User: The target is a CpXC domain-containing protein from Bacteroidota.

Target sequence: MKNNYLCPKCRAELKIKDYIIFSAETEKGIKGIILLSPKLGDYTIIHDDNFKYEEGEHIDFFCPVCRSSLAIPEVNKDLAEVIMIDEKNVEYKIVFSEIAGKKCTIKIKDQNIIEAFGEDADEYQNFWGVGPRY

Starting minibinder: GSEEESEEEEEEEEEILRRLQRRIQKYFKEAIDEFEEKKKDKGEDSEEQIKKALKALTELDDAFDEIIKRFRRRRRG

Backbone model:
Amino acid sequence: MKNNYLCPKCRAELKIKDYIIFSAETEKGIKGIILLSPKLGDYTIIHDDNFKYEEGEHIDFFCPVCRSSLAIPEVNKDLAEVIMIDEKNVEYKIVFSEIAGKKCTIKIKDQNIIEAFGEDADEYQNFWGVGPRY
Amino acid sequence: GSEEESEEEEEEEEEILRRLQRRIQKYFKEAIDEFEEKKKDKGEDSEEQIKKALKALTELDDAFDEIIKRFRRRRRG
């Protein structure tokens, strides 16, 4: 609950009180603000009624301060990231899905997965150092 | 010369951009405070007030995006 969240590009604080603030755009070009929970594993989404999207739609996430994309396409085209700083000032990468309805949060330190949250998380963990699968 | 004057102008413009970004963050903080106050409203119109606050946040975000784009575009002229 005392974790802070930063933009990985400009390091602006994205957490204000109990919300993480993103600028977002749907595949249809609808733009809006999304408020997410800072509690890892909580997938509550707050947005205005005009920000309409369908489950499975790709939502682009941007820093509302510097306007940079938060996507990490070099890892996976459907993932985005932010920085989290815990109460001991330890820095993590928090990776989440940009696909509406996917419940995936991956906490990373030093390129190692520390924790994974959400019922869809297994879908994305194989990109971190996992060899070929049969 | 004019080259040193140009570099001073670029440094001043970068500082202006950083001040603008800090003001953007402050405005988001103020908007979230208003949003939370409206969520705590016990009145019958609290849902409508929350929707209005979220719409205002979206309009603020659009305005900031446009300002940032125009500030960056000036560098080409």
């Amino acid at each position: 609950m005392k974790n802070n969240y930063l933009c990985p590009k400009c390091r602006a604080e994205l957490k204000i009180k109990d919300y993480i603030i993103f600028s977002a755009e749907t595949e249809k070009g609808i733009k809006g603000i999304i408020l997410l929970s800072p509690k890892l594993g909580d997938y509550t989404i707050i947005h205005d009624d005009n920000f309409k999207y369908e489950e499975g739609e790709h939502i682009d996430f941007f820093c509302p301060v510097c306007r940079s994309s938060l996507a990490i396409p070099e890892v996976n085209k459907d993932l985005a990231e932010v920085i989290m700083i815990d109460e001991k000032n330890v820095e993590y990468k928090i990776v989440f899905s940009e696909i509406a309805g996917k419940k995936c949060t991956i906490k990373i330190k030093d390129q190692n997965i520390i924790e994974a949250f959400g019922e869809d998380a297994d879908e994305y963990q194989n990109f971190w150092g996992v060899g070929p699968r049969y | 010369g004019s080259e040193e004057e140009s570099e001073e102008e670029e440094e001043e413009e970068e500082e202006i951009l950083r001040r603008l970004q800090r003001r953007i963050q402050k405005y988001f903080k103020e908007a979230i405070d208003e949003f939370e106050e409206k969520k705590k409203d016990k009145g019958e119109d609290s849902e409508e007030q929350i929707k209005k606050a979220l719409k205002a946040l979206t309009e603020l975000d659009d305005a900031f995006d446009e300002i940032i784009k125009r500030f960056r575009r000036r560098r080409r002229g």

Expert: All structures and outcomes here are computed predictions about the binding interface, not measurements.

User: The first trial is Gln21Met + Lys55Arg. Binder Gln21, in helix 1, touches target Val65, while Lys55, in helix 2, grazes target Asp48 and Asn50. What happens?

Expert: Predicted binding is essentially unchanged, so the starting design stays. Met21 adds target Cys66 and Arg55 rests against target Asp48, but hydrogen bonds disappear elsewhere, perhaps cancelling the gains.

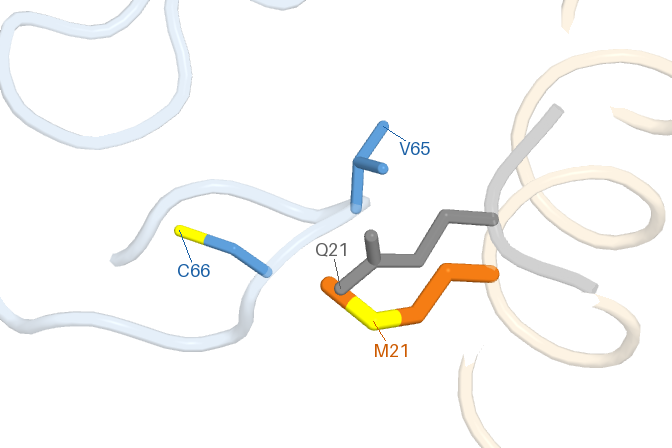
Gln21Met near target Val65 and Cys66, with the old side chain gray, the new one orange and target residues blue. These views use one predicted model apiece and draw its polar contacts as dashes; a bond that most other predictions lack is treated as absent in the text.

User: What about Phe28His? This helix 1 ring lies against target Ile33 and Pro64.

Expert: The modelled interface deteriorates, and the binder has no reliable placement. Histidine is smaller and more polar, probably a poor match for this hydrophobic patch.

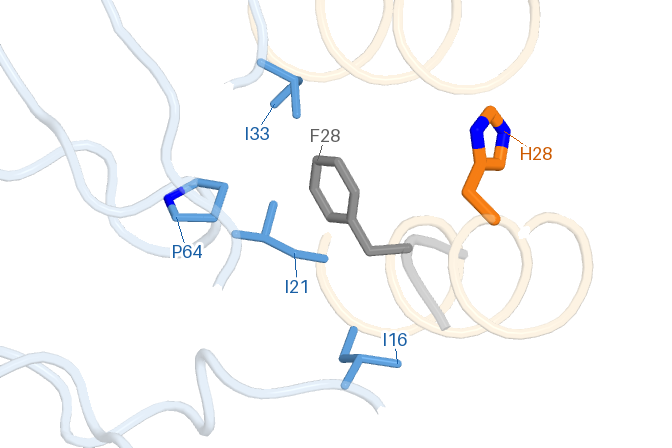
Phe28His, overlaid on the earlier pose, with target Ile16, Ile21, Ile33 and Pro64.

User: And Asp33Asn, where the binder's helix 1 forms a salt bridge with target Lys17?

Expert: Predicted binding is stronger, making this the best design so far. Asn33 only brushes that lysine, and binder Thr58 loses its hydrogen bond to target Asp48. The contacts don't explain the gain.

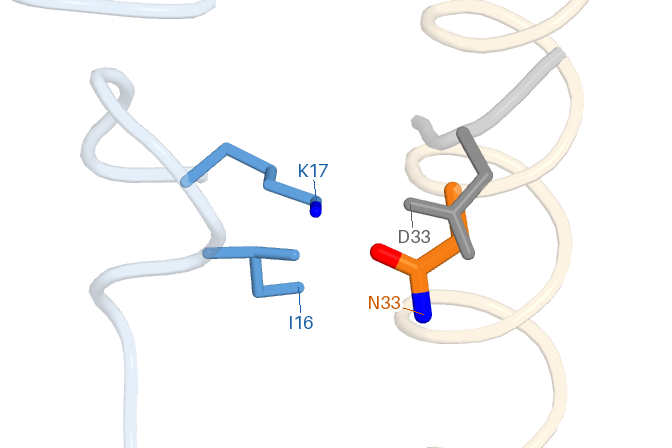
Asp33Asn beside target Ile16 and Lys17.

User: Next is Thr58Phe, in helix 2. The threonine touches target Gly32 and hydrogen-bonds to the backbone of target Ile33.

Expert: The predicted effect is negative, with no dependable pose. Phenylalanine cannot make that hydrogen bond, and its bulk may be hard to accommodate in this design.

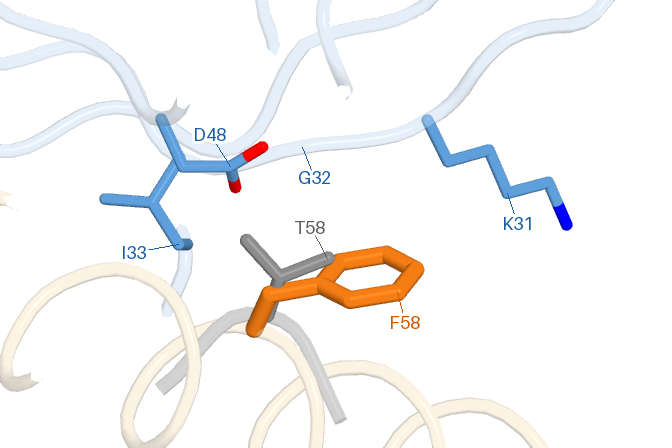
Thr58Phe with target Lys31, Gly32, Ile33 and Asp48.

User: How about Leu54His + Asp65Leu, both in helix 2? Leu54 meets target Leu35, Ile46 and His47, and Asp65 forms a salt bridge with target Arg67.

Expert: By the model, this is far less likely to bind, and its position is uncertain. Either polarity at a hydrophobic contact or the missing charge pair could be responsible.

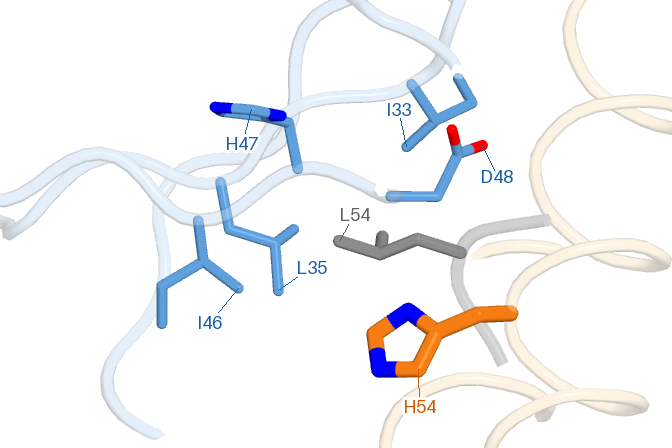
Leu54His, overlaid on the earlier pose, near target Leu35, Ile46 and His47.

User: What does Leu54Phe + Leu57Gly do? Leu54 has those same partners, and binder Leu57 covers target Ile33.

Expert: Predicted binding is much weaker, and no convincing complex emerges. Glycine removes a hydrophobic side chain and tends to loosen helices, while phenylalanine may crowd its site. Their effects can't be separated.

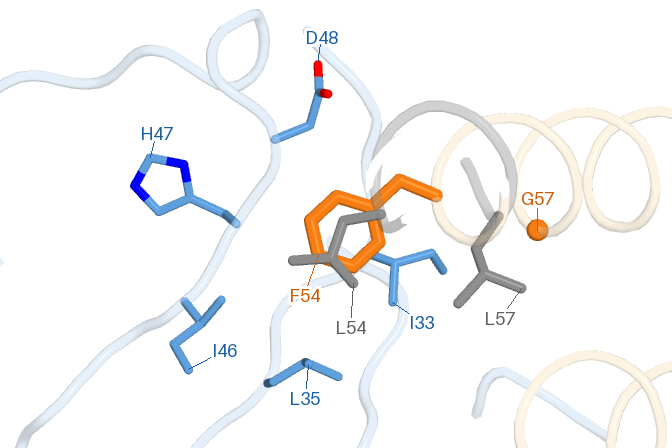
Leu54Phe + Leu57Gly near target Ile33, Leu35 and Ile46.

User: And Ser46Glu? This helix 2 serine has no consistent contact with the target.

Expert: The modelled interface deteriorates. Glutamate makes no lasting contact either, so the contacts offer no explanation.

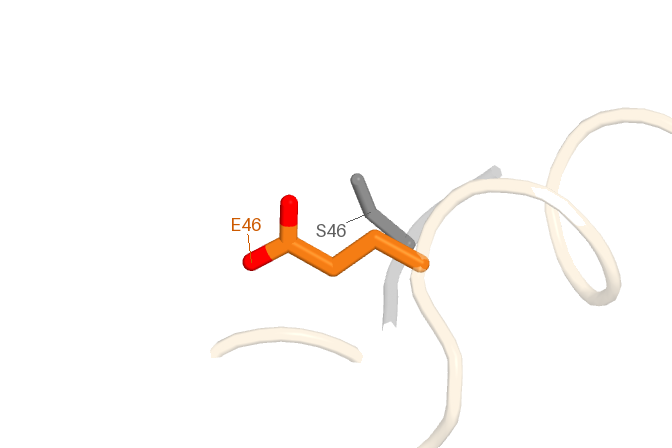
Ser46Glu, with no target residue close enough to draw.

User: Next comes Leu54Trp + Arg72Lys. Leu54 sits against target Leu35, Ile46 and His47, and Arg72, in helix 2, hydrogen-bonds to the backbone of target Cys66.

Expert: The model rates this less likely to bind and cannot place it reliably. Tryptophan may be too large, or lysine may reproduce arginine's hydrogen bonding poorly.

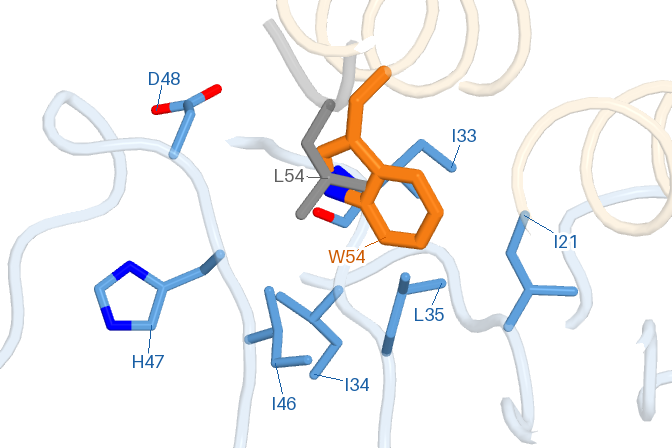
Leu54Trp, overlaid on the earlier pose, near target Leu35, Ile46 and His47.

User: What about Phe28His on the design carrying Asn33? Here the ring touches target Ile21, Ile33 and Pro64.

Expert: The predicted effect is strongly negative, again without a trustworthy pose. The repeated loss suggests that this patch needs a nonpolar partner.

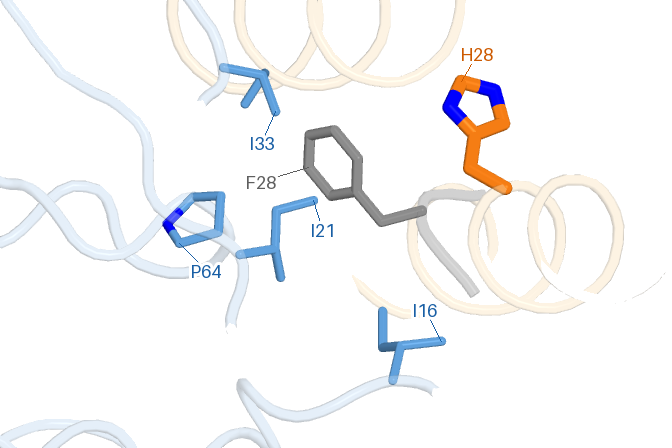
Phe28His, overlaid on the earlier pose, amid target Ile16, Ile21, Ile33 and Pro64.

User: And Lys55Asp + Asp65Thr? Binder Lys55 lies against target Asp48, and Asp65 pairs with target Arg67.

Expert: Predicted binding is far weaker, with the placement unresolved. One edit puts an acid beside an acid and the other removes a salt bridge, so both plausibly spoil the charge matching.

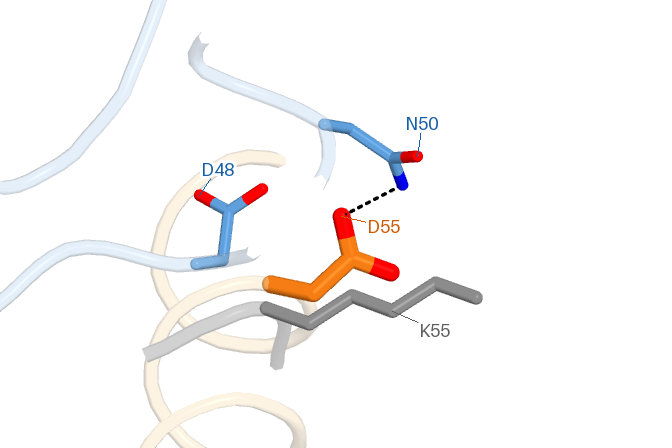
Lys55Asp near target Asp48 and Asn50.

User: How does Phe28Arg + Arg72Asn fare? Phe28 covers target Ile21, Ile33 and Pro64, while Arg72 reaches the backbone of target Cys66.

Expert: The modelled interface deteriorates sharply, leaving no credible pose. Burying a charge in that hydrophobic patch is probably costly, though asparagine may also be too short to reach the backbone.

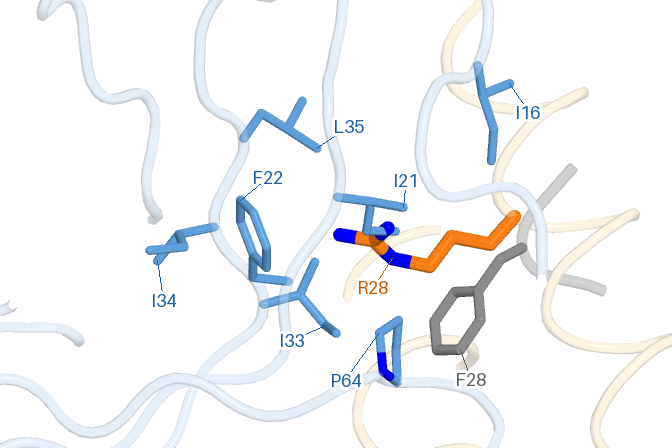
Phe28Arg, overlaid on the earlier pose, near target Ile21, Ile33 and Pro64.

User: What about Asp61Pro, in helix 2? The aspartate hydrogen-bonds to target Ser23, touches target Ile33, and holds target Arg67 through a salt bridge and a backbone hydrogen bond.

Expert: This is much less likely to bind, by the model, which finds no settled arrangement. Proline lacks the carboxylate serving those polar partners and may also kink the helix.

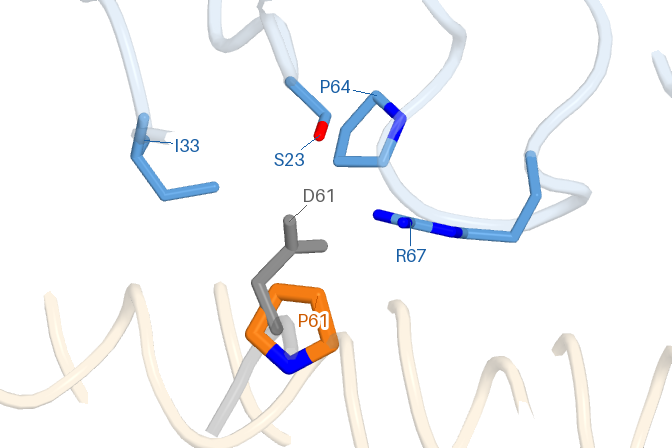
Asp61Pro with target Ser23, Ile33, Pro64 and Arg67.

User: Next is Ile24Gln + Thr58Phe. Ile24, in helix 1, grazes target Pro64 and Val65, while Thr58 contacts target Gly32 and the Ile33 backbone.

Expert: Predicted binding is much stronger, and this becomes the best design so far. Gln24 has no persistent target contact, but Phe58 spreads over target Lys31, Gly32, Ile33 and Asp48. Binder Asp62 gains a salt bridge to target Lys31, and binder Leu57 and Phe64 gain hydrophobic contacts, while Phe28 and Leu54 lose some.

Thr58Phe alone was unfavorable, so Gln24 may let the helices settle in a way that accommodates the ring. Without a trial of Ile24Gln alone, its own contribution is unknown.

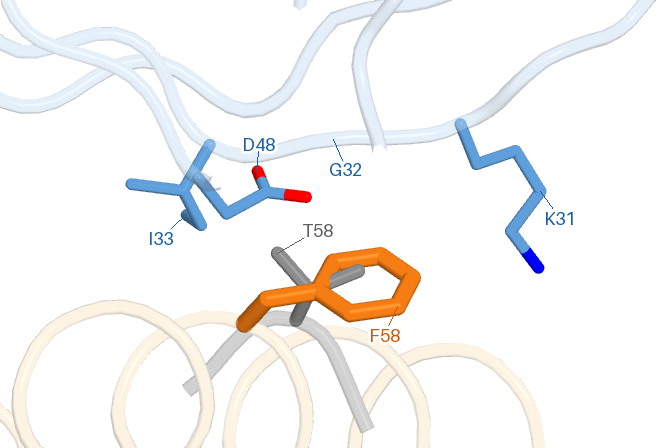
Thr58Phe against target Lys31, Gly32, Ile33 and Asp48.

User: And Gln25Arg + Asp61Val? Gln25, in helix 1, touches target Val65, and Asp61 engages target Ser23, Ile33 and Arg67.

Expert: The predicted effect is heavily negative, and the pose is uncertain. Valine can form neither aspartate's hydrogen bond nor its salt bridge, a likely cost, although Arg25 may contribute.

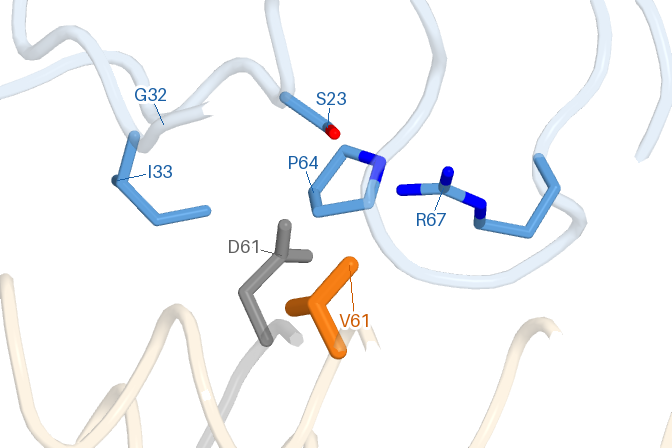
Asp61Val near target Ser23, Ile33 and Arg67.

User: What about Gln21His + Gln25Arg? Both binder glutamines rest against target Val65.

Expert: The modelled interface deteriorates greatly. His21 keeps that contact, while Arg25 turns to target Glu13, Lys15 and Ile16, forming backbone hydrogen bonds and a salt bridge. Binder Phe35 loses target Leu35, and binder Phe64 loses target Val65 and Arg67, so the new bonds may come at the expense of packing.

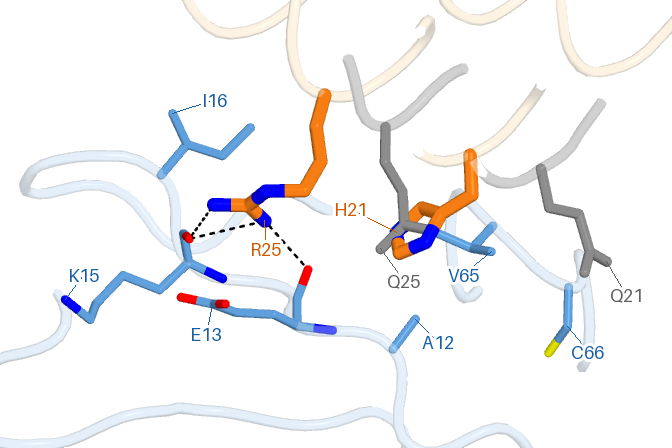
Gln21His + Gln25Arg near target Glu13, Lys15, Ile16 and Val65.

User: And Gln21His alone, at that contact with target Val65?

Expert: Predicted binding is again much weaker. His21 touches target Val65 and Cys66, but binder Ile32 and Phe35 lose target Leu35, and binder Asn33 loses a hydrogen bond to target Lys17. The rigid ring may shift helix 1.

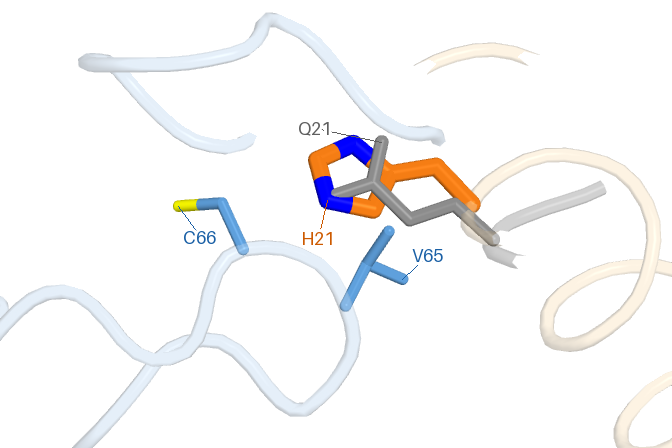
Gln21His beside target Val65 and Cys66.

User: How about Leu54Ile? The binder's leucine now touches target Ile46 and Asp48.

Expert: The predicted effect is negative. Ile54 adds target Leu35 and His47, yet binder Ile32 and Phe35 lose target Leu35, and the Asn33 hydrogen bond goes too. Branching closer to the backbone may disturb how the helices share this surface.

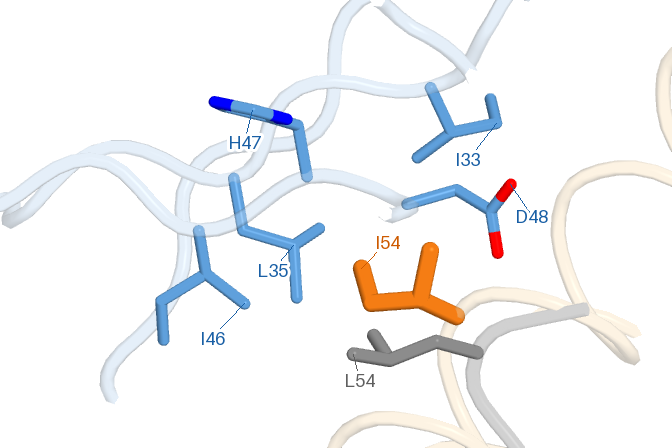
Leu54Ile with target Leu35, Ile46, His47 and Asp48.

User: And Gln25Arg alone, replacing the glutamine against target Val65?

Expert: The model finds this less likely to bind. Arg25 again bonds to target Glu13 and the Lys15 backbone, but binder Phe35, Lys39 and Lys51 lose their links to target Leu35, Tyr19 and Asp49, respectively. The local gain apparently fails to offset those losses.

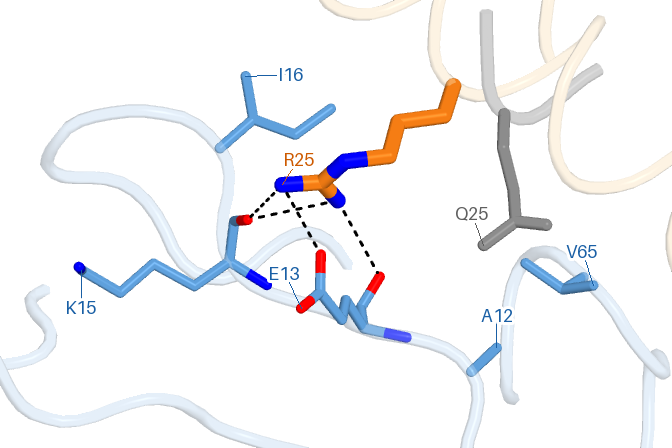
Gln25Arg near target Glu13, Lys15, Ile16 and Val65.

User: What does Asp61Gln do? The aspartate hydrogen-bonds to target Ser23, touches target Ile33 and pairs with target Arg67.

Expert: Predicted binding is far weaker. Gln61 still hydrogen-bonds to both polar partners, but the salt bridge is gone, and binder Ile32 and Phe35 lose target Leu35. Together with proline and valine, this suggests that a short, negatively charged side chain matters here.

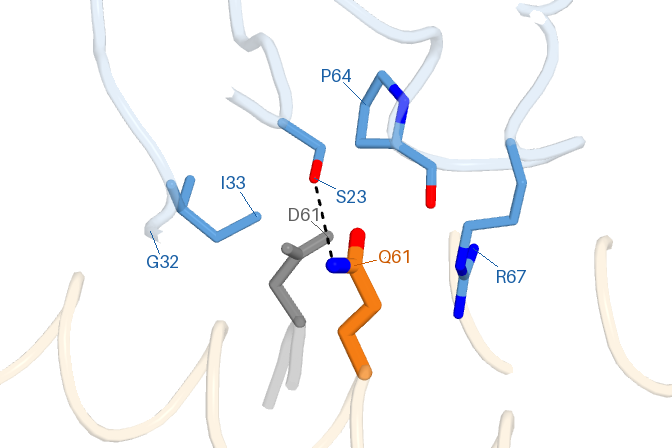
Asp61Gln with target Ser23, Ile33 and Arg67.

User: Which design is best overall?

Expert: The one carrying Ile24Gln + Asp33Asn + Thr58Phe. Its interface is confidently modelled, and its predicted binding is much stronger than the starting design's.

Final sequence: GSEEESEEEEEEEEEILRRLQRRQQKYFKEAINEFEEKKKDKGEDSEEQIKKALKALFELDDAFDEIIKRFRRRRRG

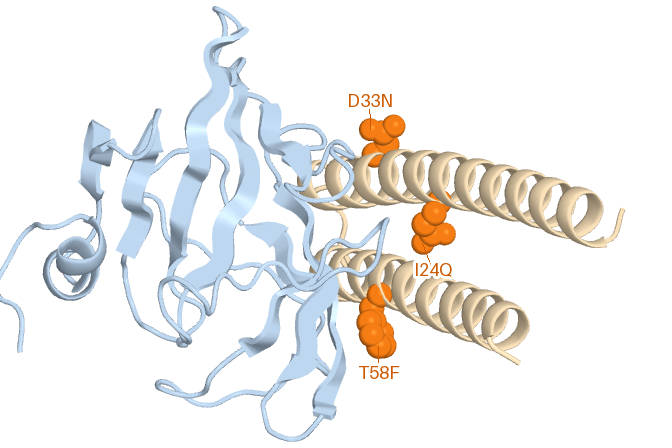
The final complex, with the target pale blue, the binder pale orange and the changed side chains as orange spheres.

User: What does this target want from a binder?

Expert: The predictions favor a hydrophobic center: binder Phe28, Ile32, Phe35, Leu54 and Leu57 covering target Ile16, Tyr19, Ile21, Ile33, Leu35, Ile46 and Pro64. Phe58 extends that cover over target Gly32, but is favored only alongside Gln24.

Around the center, they favor binder Asp61 facing target Ser23 and Arg67, with Asp62 and Asp65 meeting target Lys31 and Arg67, and Arg72 reaching the target's Cys66 backbone, though those three are not tested singly. On helix 1, glutamines at 21 and 25 suit target Val65, and asparagine is preferred to aspartate at 33.

They disfavor polar or charged residues at binder position 28, removing the acid at 61, replacing leucine at 54, histidine at 21, arginine at 25 and glutamate at 46. New local contacts are a poor guide when they cost packing elsewhere, especially around target Leu35.